Engineering a Nanobody Against a Glyoxalase-like Domain

The surface covered by this nanobody combines aromatic side chains and exposed strand backbone with acidic helical residues and proline-bearing loops. It belongs to a glyoxalase-like domain-containing protein from Actinomycetes, and the sequence may represent only one domain. All structures and changes in binding described here are computational predictions, not experimental observations.

Target sequence: MSTIKQFQVTFDCADPVRLAAFWCEVLGYVMPEVPEGFATWEECFRSLPPEDAIYFACTDPTDVAPRLLFQRVPEGKVAKNRVHLDVRAGVGLVGDERLATLEAECARLMALGAKHVLTQRADGVNESCITMQDIEGNEFCLA

Starting nanobody: QVQLVESGGGLVQPGRSLRLSCAASGYISNLNYMAWYRQAPGKQRELVASIFSSGVASYADSVKGRFTISRDNGKNTVYLQMNSLKPEDTAVYYCNVAFGEYWGQGTQVTVSS

A model of the two together, with the target as the first chain:
Amino acid sequence: MSTIKQFQVTFDCADPVRLAAFWCEVLGYVMPEVPEGFATWEECFRSLPPEDAIYFACTDPTDVAPRLLFQRVPEGKVAKNRVHLDVRAGVGLVGDERLATLEAECARLMALGAKHVLTQRADGVNESCITMQDIEGNEFCLA
Amino acid sequence: QVQLVESGGGLVQPGRSLRLSCAASGYISNLNYMAWYRQAPGKQRELVASIFSSGVASYADSVKGRFTISRDNGKNTVYLQMNSLKPEDTAVYYCNVAFGEYWGQGTQVTVSS
Repeated sequence: MSTIKQFQVTFDCADPVRLAAFWCEVLGYVMPEVPEGFATWEECFRSLPPEDAIYFACTDPTDVAPRLLFQRVPEGKVAKNRVHLDVRAGVGLVGDERLATLEAECARLMALGAKHVLTQRADGVNESCITMQDIEGNEFCLA
Repeated sequence: QVQLVESGGGLVQPGRSLRLSCAASGYISNLNYMAWYRQAPGKQRELVASIFSSGVASYADSVKGRFTISRDNGKNTVYLQMNSLKPEDTAVYYCNVAFGEYWGQGTQVTVSS
């Protein structure tokens, strides 16, 4: 009988610290403690040689959900991603209350630089969800 | 699988020195940042010192001037030289690499008369 394996999610990105901070706001994740002498990780990374500023991460502070790793790459996004995260913002909600909750979360994330892509309303078979893009254009869903 | 092995802890009198080491084994793709944390009984874990692969280091104010972090990139090993130890330094010291992905099991440092 095989053992269930754990995983992490890696984002290829242009700005690891900035993207990590956005996903902390989405998920309630936390970044590592900032080293003494810096106010922020962005300040810290600006002071580093490029080879030190490639990787960053954020984690679930309850140590349950997978870690997110952010890896700086020179390539930009060219087409729609074929994998995306579903952020469970509407758990246990249905109908108008669910949609209102998802819309409120969408608005909050847009204020942080995300973009709305598509709202799919409940249709008798499926409940509502909202497709968004993060601050580097990666698709994700509020559901 | 990655394993971190800390060593060098122990019981010492105030004013003495200890040198901690942490060797990482296995494959680690993002060793650009290595750190030492400590946790005293009843307190939250706190960052003590950190170092990037280039040698850029940072220290908590409480240890600055007394502790020195260093690394040997060829051996994937990070060190913490702890001089002028005080009772307040008593804690379990943890090695951490890859921005929190891997933690050692900890090594006890006790500073007591």

In the starting model, the binder's CDR1 loop lies against target Pro35, Trp41 and Tyr55, CDR2 covers target Cys44, Leu48 and Asp52, and CDR3 extends from target Pro32 to Arg67. Each mutant is made from, and compared with, the best binder so far, called the incumbent.

1. Mutating Tyr33 to Phe and Phe99 to Arg is predicted to be strongly deleterious. Binder Tyr33 originally rests on target Pro35 and Trp41, and Phe99 sits among target Pro32, Trp41, Tyr55 and Phe56. The mutant cannot be placed reliably, but a charge in that nonpolar site is a plausible liability.

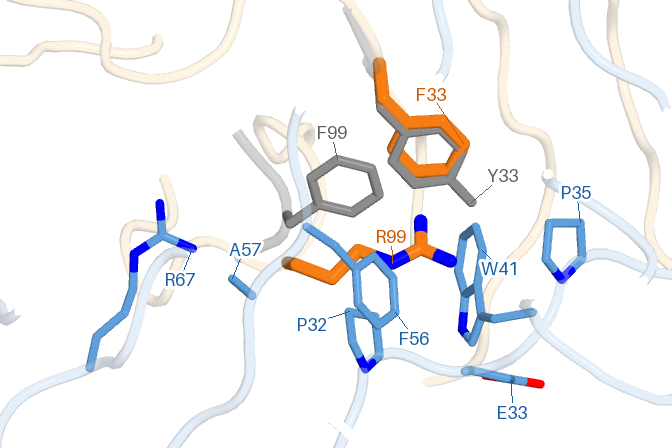
Phe99 to Arg and Tyr33 to Phe, overlaid on the earlier pose, with old side chains gray, new ones orange and target residues, including Pro35, Trp41 and Phe56, blue. Here and below, any dashes link polar atoms that lie close in one sampled model; the text follows the consensus of the predictions, so the two can differ.

2. The mutant with Ser29 to Ala, Asn30 to Ser and Phe99 to Ala is far inferior by the score. All three original residues contact target Tyr55, Ser29 through a backbone hydrogen bond. No dependable complex emerges, although alanine would presumably leave the space of the Phe99 ring empty.

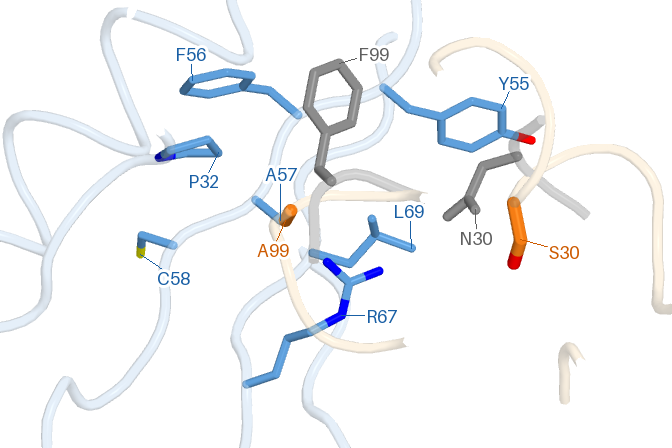
Phe99 to Ala and Asn30 to Ser, overlaid on the earlier pose beside target Tyr55, Phe56 and Arg67.

3. Changing Ser29 to Asn, Ser50 to Leu and Phe52 to Gly is expected to give a much weaker binder. Phe52 normally covers target Cys44, Leu48 and Asp52, while binder Ser50 only grazes target Pro35. The new arrangement is uncertain; losing the aromatic cover is one likely cost.

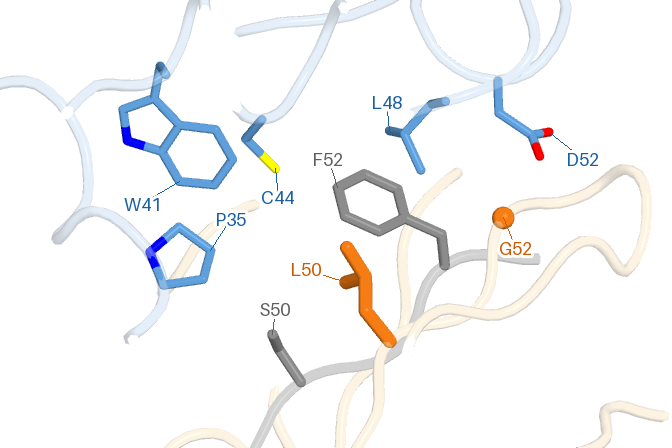
Phe52 to Gly and Ser50 to Leu, with target Pro35, Cys44, Leu48 and Asp52.

4. Mutating Asn30 to Asp and Phe99 to Tyr is predicted to be beneficial. Binder residue 30 exchanges packing against target Tyr55 for a salt bridge with target Arg67. Tyr99 retains the ring's contacts, adds target Ala57 and hydrogen-bonds to the backbone of target Tyr55. Together these gains apparently outweigh lost backbone hydrogen bonds from binder Leu47 and Ser53 to target Glu33 and Asp52, respectively. Both mutations are carried forward.

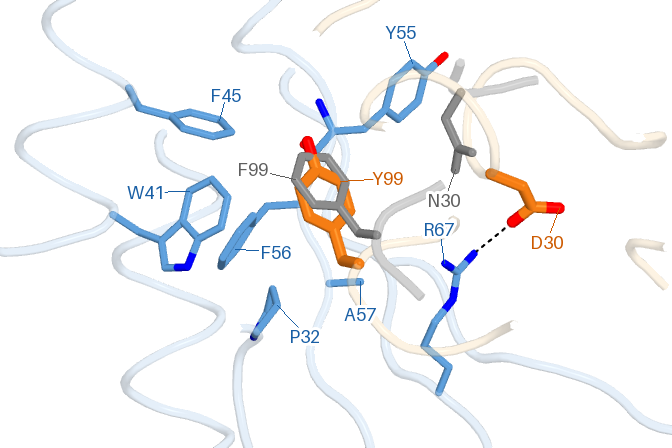
Phe99 to Tyr and Asn30 to Asp, with target Tyr55, Ala57 and Arg67.

5. With Ser53 to Arg and Ser54 to Ala, the design is markedly inferior by the score. Both serine side chains had hydrogen-bonded to target Asp52. Arg53 scarcely reaches that residue despite its opposite charge, and Ala54 keeps only the backbone bond, suggesting that this carboxylate prefers short, well-placed donors.

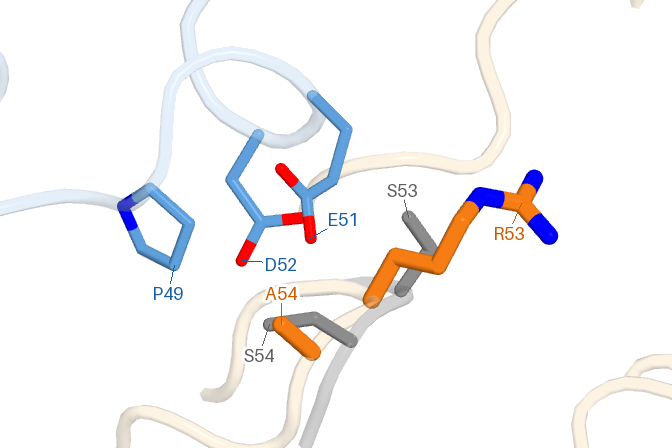
Ser53 to Arg and Ser54 to Ala, beside target Pro49, Glu51 and Asp52.

6. The combination of Val56 to Trp, Tyr59 to Lys and Tyr99 to Thr is predicted to be highly deleterious. In the incumbent, Val56 touches target Leu48, and Tyr59 merely brushes target Glu36. The mutant's contacts are unresolved, but threonine is probably too short to replace the Tyr99 ring and its hydrogen bond.

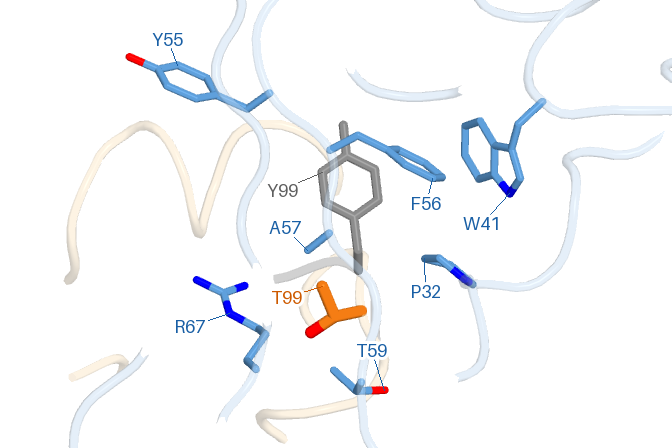
Tyr99 to Thr, with target Pro32, Trp41, Tyr55 and Phe56.

7. A mutant carrying Phe52 to His, Tyr59 to Lys and Tyr99 to Met is expected to be a far weaker binder. It adopts no trustworthy orientation. Histidine may be too polar for target Leu48, and flexible methionine may substitute poorly for a flat ring against target Tyr55 and Phe56.

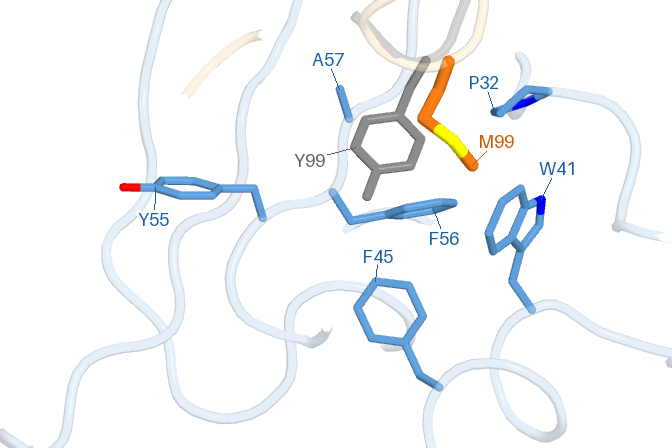
Tyr99 to Met, overlaid on the earlier pose among target Trp41, Tyr55 and Phe56.

8. Changing Ile28 to Val, Asn32 to Leu and Phe52 to Tyr leaves the design far inferior by the score. Binder residue 28 makes no persistent contact in either form. Leu32 lies against target Asp52 and Tyr55 but cannot reproduce asparagine's hydrogen bond to the Asp52 backbone. Binder Tyr52 loses target Cys44, and Tyr33 loses target Pro35, so both polar and packing defects may contribute.

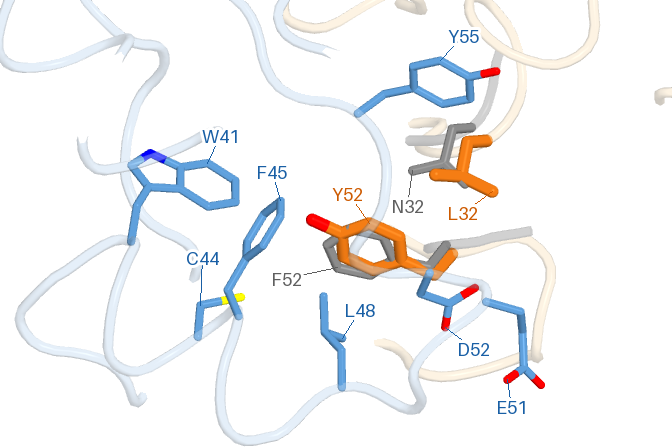
Phe52 to Tyr and Asn32 to Leu, with target Cys44, Leu48, Asp52 and Tyr55.

9. Mutating Ile28 to Leu and Tyr33 to Ile is predicted to be deleterious. Binder residue 28 still has no stable partner, while Ile33 only skims target Pro35 and Trp41. The lost ring packing probably outweighs a recovered backbone hydrogen bond between binder Ser53 and target Asp52.

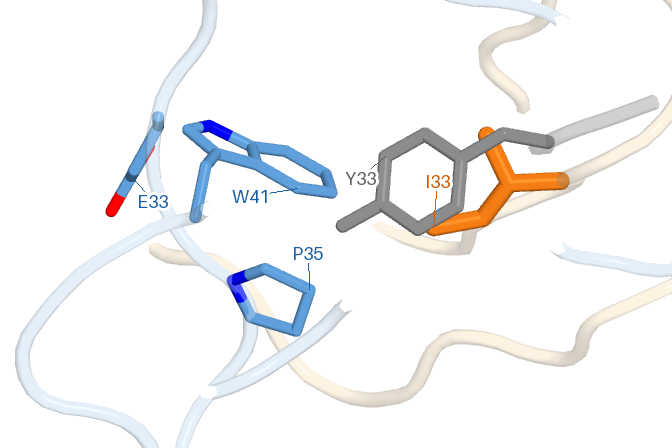
Tyr33 to Ile, beside target Glu33, Pro35 and Trp41.

10. The mutant with Ala98 to Gly, Tyr99 to Phe and Glu101 to Gln is superior by the score. Gly98 preserves the backbone hydrogen bond to target Arg67, and Gln101 touches target Thr59 as well as Arg67. However, binder residue 99 loses target Trp41 and its bond to target Tyr55, and Ser58 loses its bond to target Glu36. The contacts do not fully explain the gain, though removing a negative charge may suit this acidic surface. This mutant becomes the incumbent.

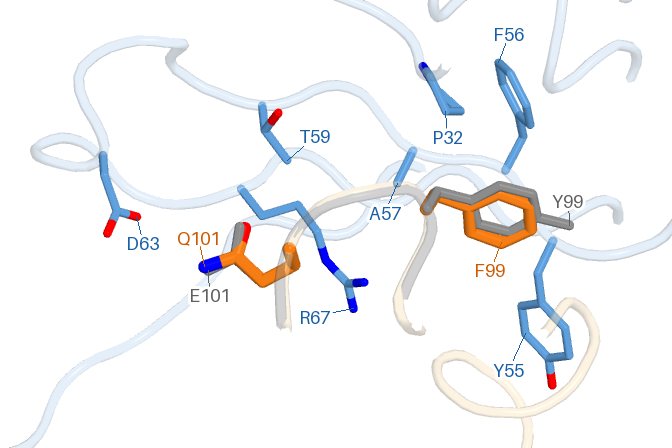
Tyr99 to Phe and Glu101 to Gln, with target Tyr55, Thr59, Asp63 and Arg67.

11. Changing Asn32 to Arg, Ser54 to Arg and Phe99 to Met is expected to produce a much weaker binder. Compact hydrogen-bonding partners of target Asp52 become long, charged residues, and the ring against target Phe56 disappears. Without a credible model of the complex, either remains a possible cause.

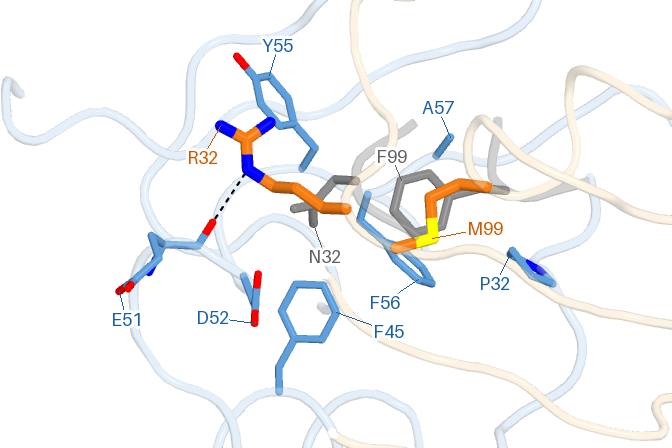
Phe99 to Met and Asn32 to Arg, with target Asp52, Tyr55 and Phe56.

12. The pair Tyr59 to Leu and Phe99 to Tyr is predicted to be beneficial. Binder residue 59 remains at the fringe of target Glu36. Tyr99 keeps the ring's packing and restores the hydrogen bond to the backbone of target Tyr55, while binder Ser58 regains its bond to the backbone of target Glu36. These bonds plausibly explain the gain, although Leu59 may help indirectly. Both mutations enter the incumbent.

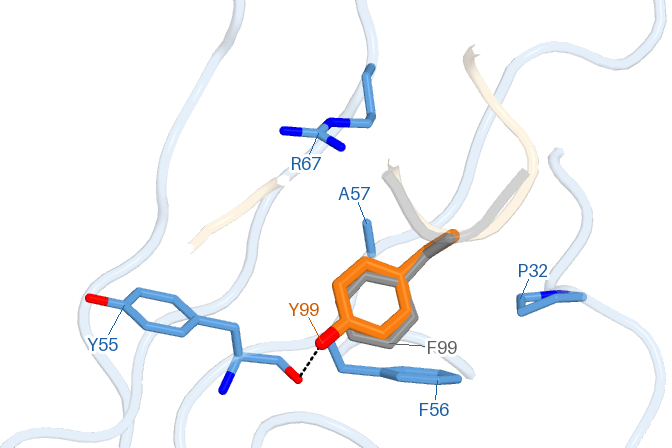
Phe99 to Tyr, among target Pro32, Tyr55, Phe56 and Ala57.

13. With Tyr33 to Val, Ser50 to Trp and Gln101 to His, the mutant is greatly inferior by the score. Val33 loses target Pro35 and Trp41, which binder Trp50 now contacts along with target Pro32. His101 retains glutamine's partners, but binder Phe52 loses target Cys44. A large ring supplied from another position apparently fails to compensate.

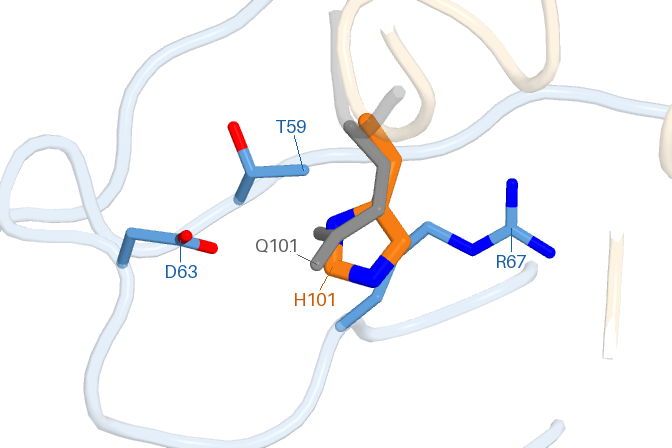
Gln101 to His, beside target Thr59, Asp63 and Arg67.

14. Mutating Ile28 to Thr, Tyr33 to Asp and Ser53 to Lys is predicted to be severely deleterious. In this incumbent, Ile28 leans on target Tyr55, and Ser53 hydrogen-bonds to target Asp52. The mutant's placement is unreliable, but both contacts are at risk, and Asp33 would put a charge against nonpolar target Pro35 and Trp41.

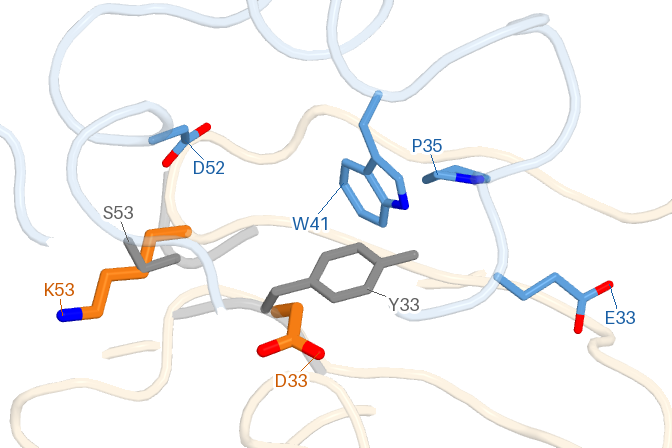
Tyr33 to Asp and Ser53 to Lys, with target Pro35, Trp41 and Asp52.

15. The mutant combining Asp30 to Arg, Tyr33 to Phe and Ser58 to Thr is expected to be a far weaker binder. Arg30 gives up the salt bridge with target Arg67 for hydrogen bonds to target Tyr55 and Gln71, while binder Ile28 and Ser29 lose their packing. Phe33 keeps tyrosine's contacts, and Thr58 trades its hydrogen bond to target Glu36 for packing. The lost interactions seem to matter more than those gained.

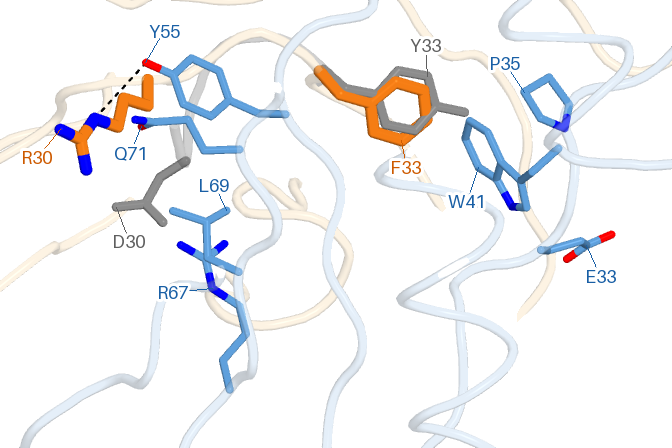
Tyr33 to Phe and Asp30 to Arg, with target Trp41, Tyr55, Arg67 and Gln71.

16. Changing Ser54 to Lys and Gly98 to Phe gives a design far inferior by the score. Lys54 lies along target Pro49, Glu51 and Asp52 but lacks serine's side-chain hydrogen bond. Phe98 presses against target Arg67 and Leu69, while binder Asp30 loses its salt bridge and Ile28 and Ser29 lose packing. The added bulk may displace CDR1.

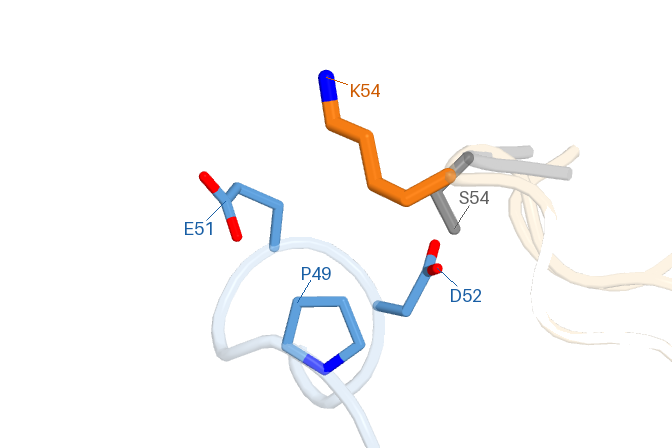
Ser54 to Lys, beside target Pro49, Glu51 and Asp52.

17. Together, Asn32 to Leu and Gly100 to Lys are predicted to be deleterious. Lys100 settles against target Pro32, which glycine hardly reached, and forms a salt bridge with target Glu33. Leu32 gains packing on target Tyr55, but binder residues 32 and 53 both lose hydrogen bonds to target Asp52, which may be the greater cost.

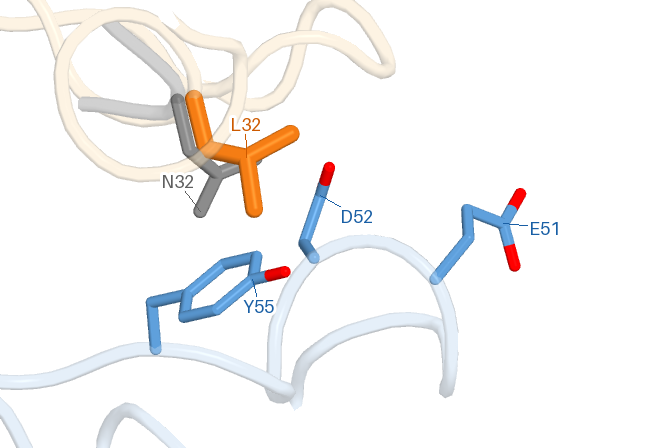
Asn32 to Leu, with target Glu51, Asp52 and Tyr55.

18. Mutating Tyr33 to Trp and Phe52 to Ser is expected to yield a much weaker binder. Trp33 keeps tyrosine's partners and extends to target Cys44 and Leu48, formerly covered by binder Phe52, while Ser52 hydrogen-bonds to target Asp52. Binder Ile28 and Asp61 lose packing. One larger ring appears unable to replace the original pair.

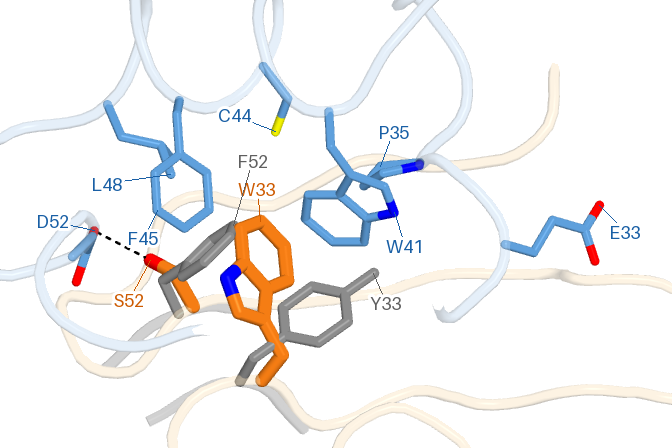
Tyr33 to Trp and Phe52 to Ser, with target Trp41, Cys44, Leu48 and Asp52.

The best design is mutant 12, which is far superior to the start by the score and has a confidently predicted interface. It carries Asn30 to Asp, Tyr59 to Leu, Ala98 to Gly, Phe99 to Tyr and Glu101 to Gln.

Final nanobody: QVQLVESGGGLVQPGRSLRLSCAASGYISDLNYMAWYRQAPGKQRELVASIFSSGVASLADSVKGRFTISRDNGKNTVYLQMNSLKPEDTAVYYCNVGYGQYWGQGTQVTVSS

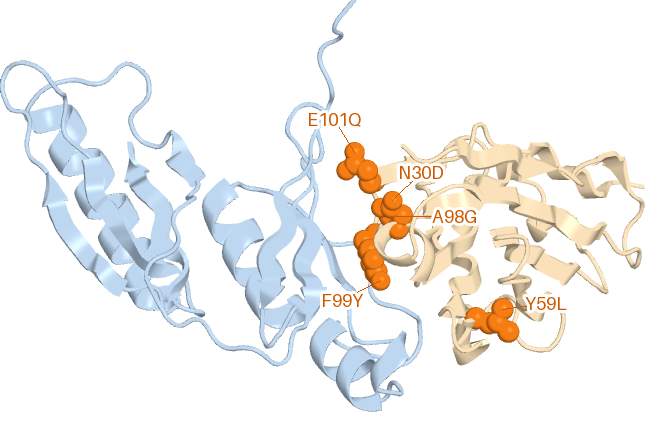
The whole final complex, with the target pale blue, the binder pale orange and side chains that differ from the start as orange spheres.

Because every mutant combines mutations, preferences at individual positions are inferences. The predictions favor an aromatic core on the binder: Tyr33 against target Pro35 and Trp41, Phe52 over target Cys44 and Leu48, and Tyr99 among target Pro32, Tyr55, Phe56 and Ala57. Phenylalanine also serves at position 99, although tyrosine adds a hydrogen bond to the target backbone.

Around this core, the predictions favor compact polar residues, with binder Asn32, Ser53 and Ser54 engaging target Asp52, and Asp30 pairing with target Arg67. They also favor a small residue at binder position 98 and neutral glutamine at 101. They disfavor replacing the core rings with nonaromatic residues, surrounding target Asp52 with long basic side chains, and adding bulk that gains contacts at the expense of established hydrogen bonds or the Asp30 salt bridge.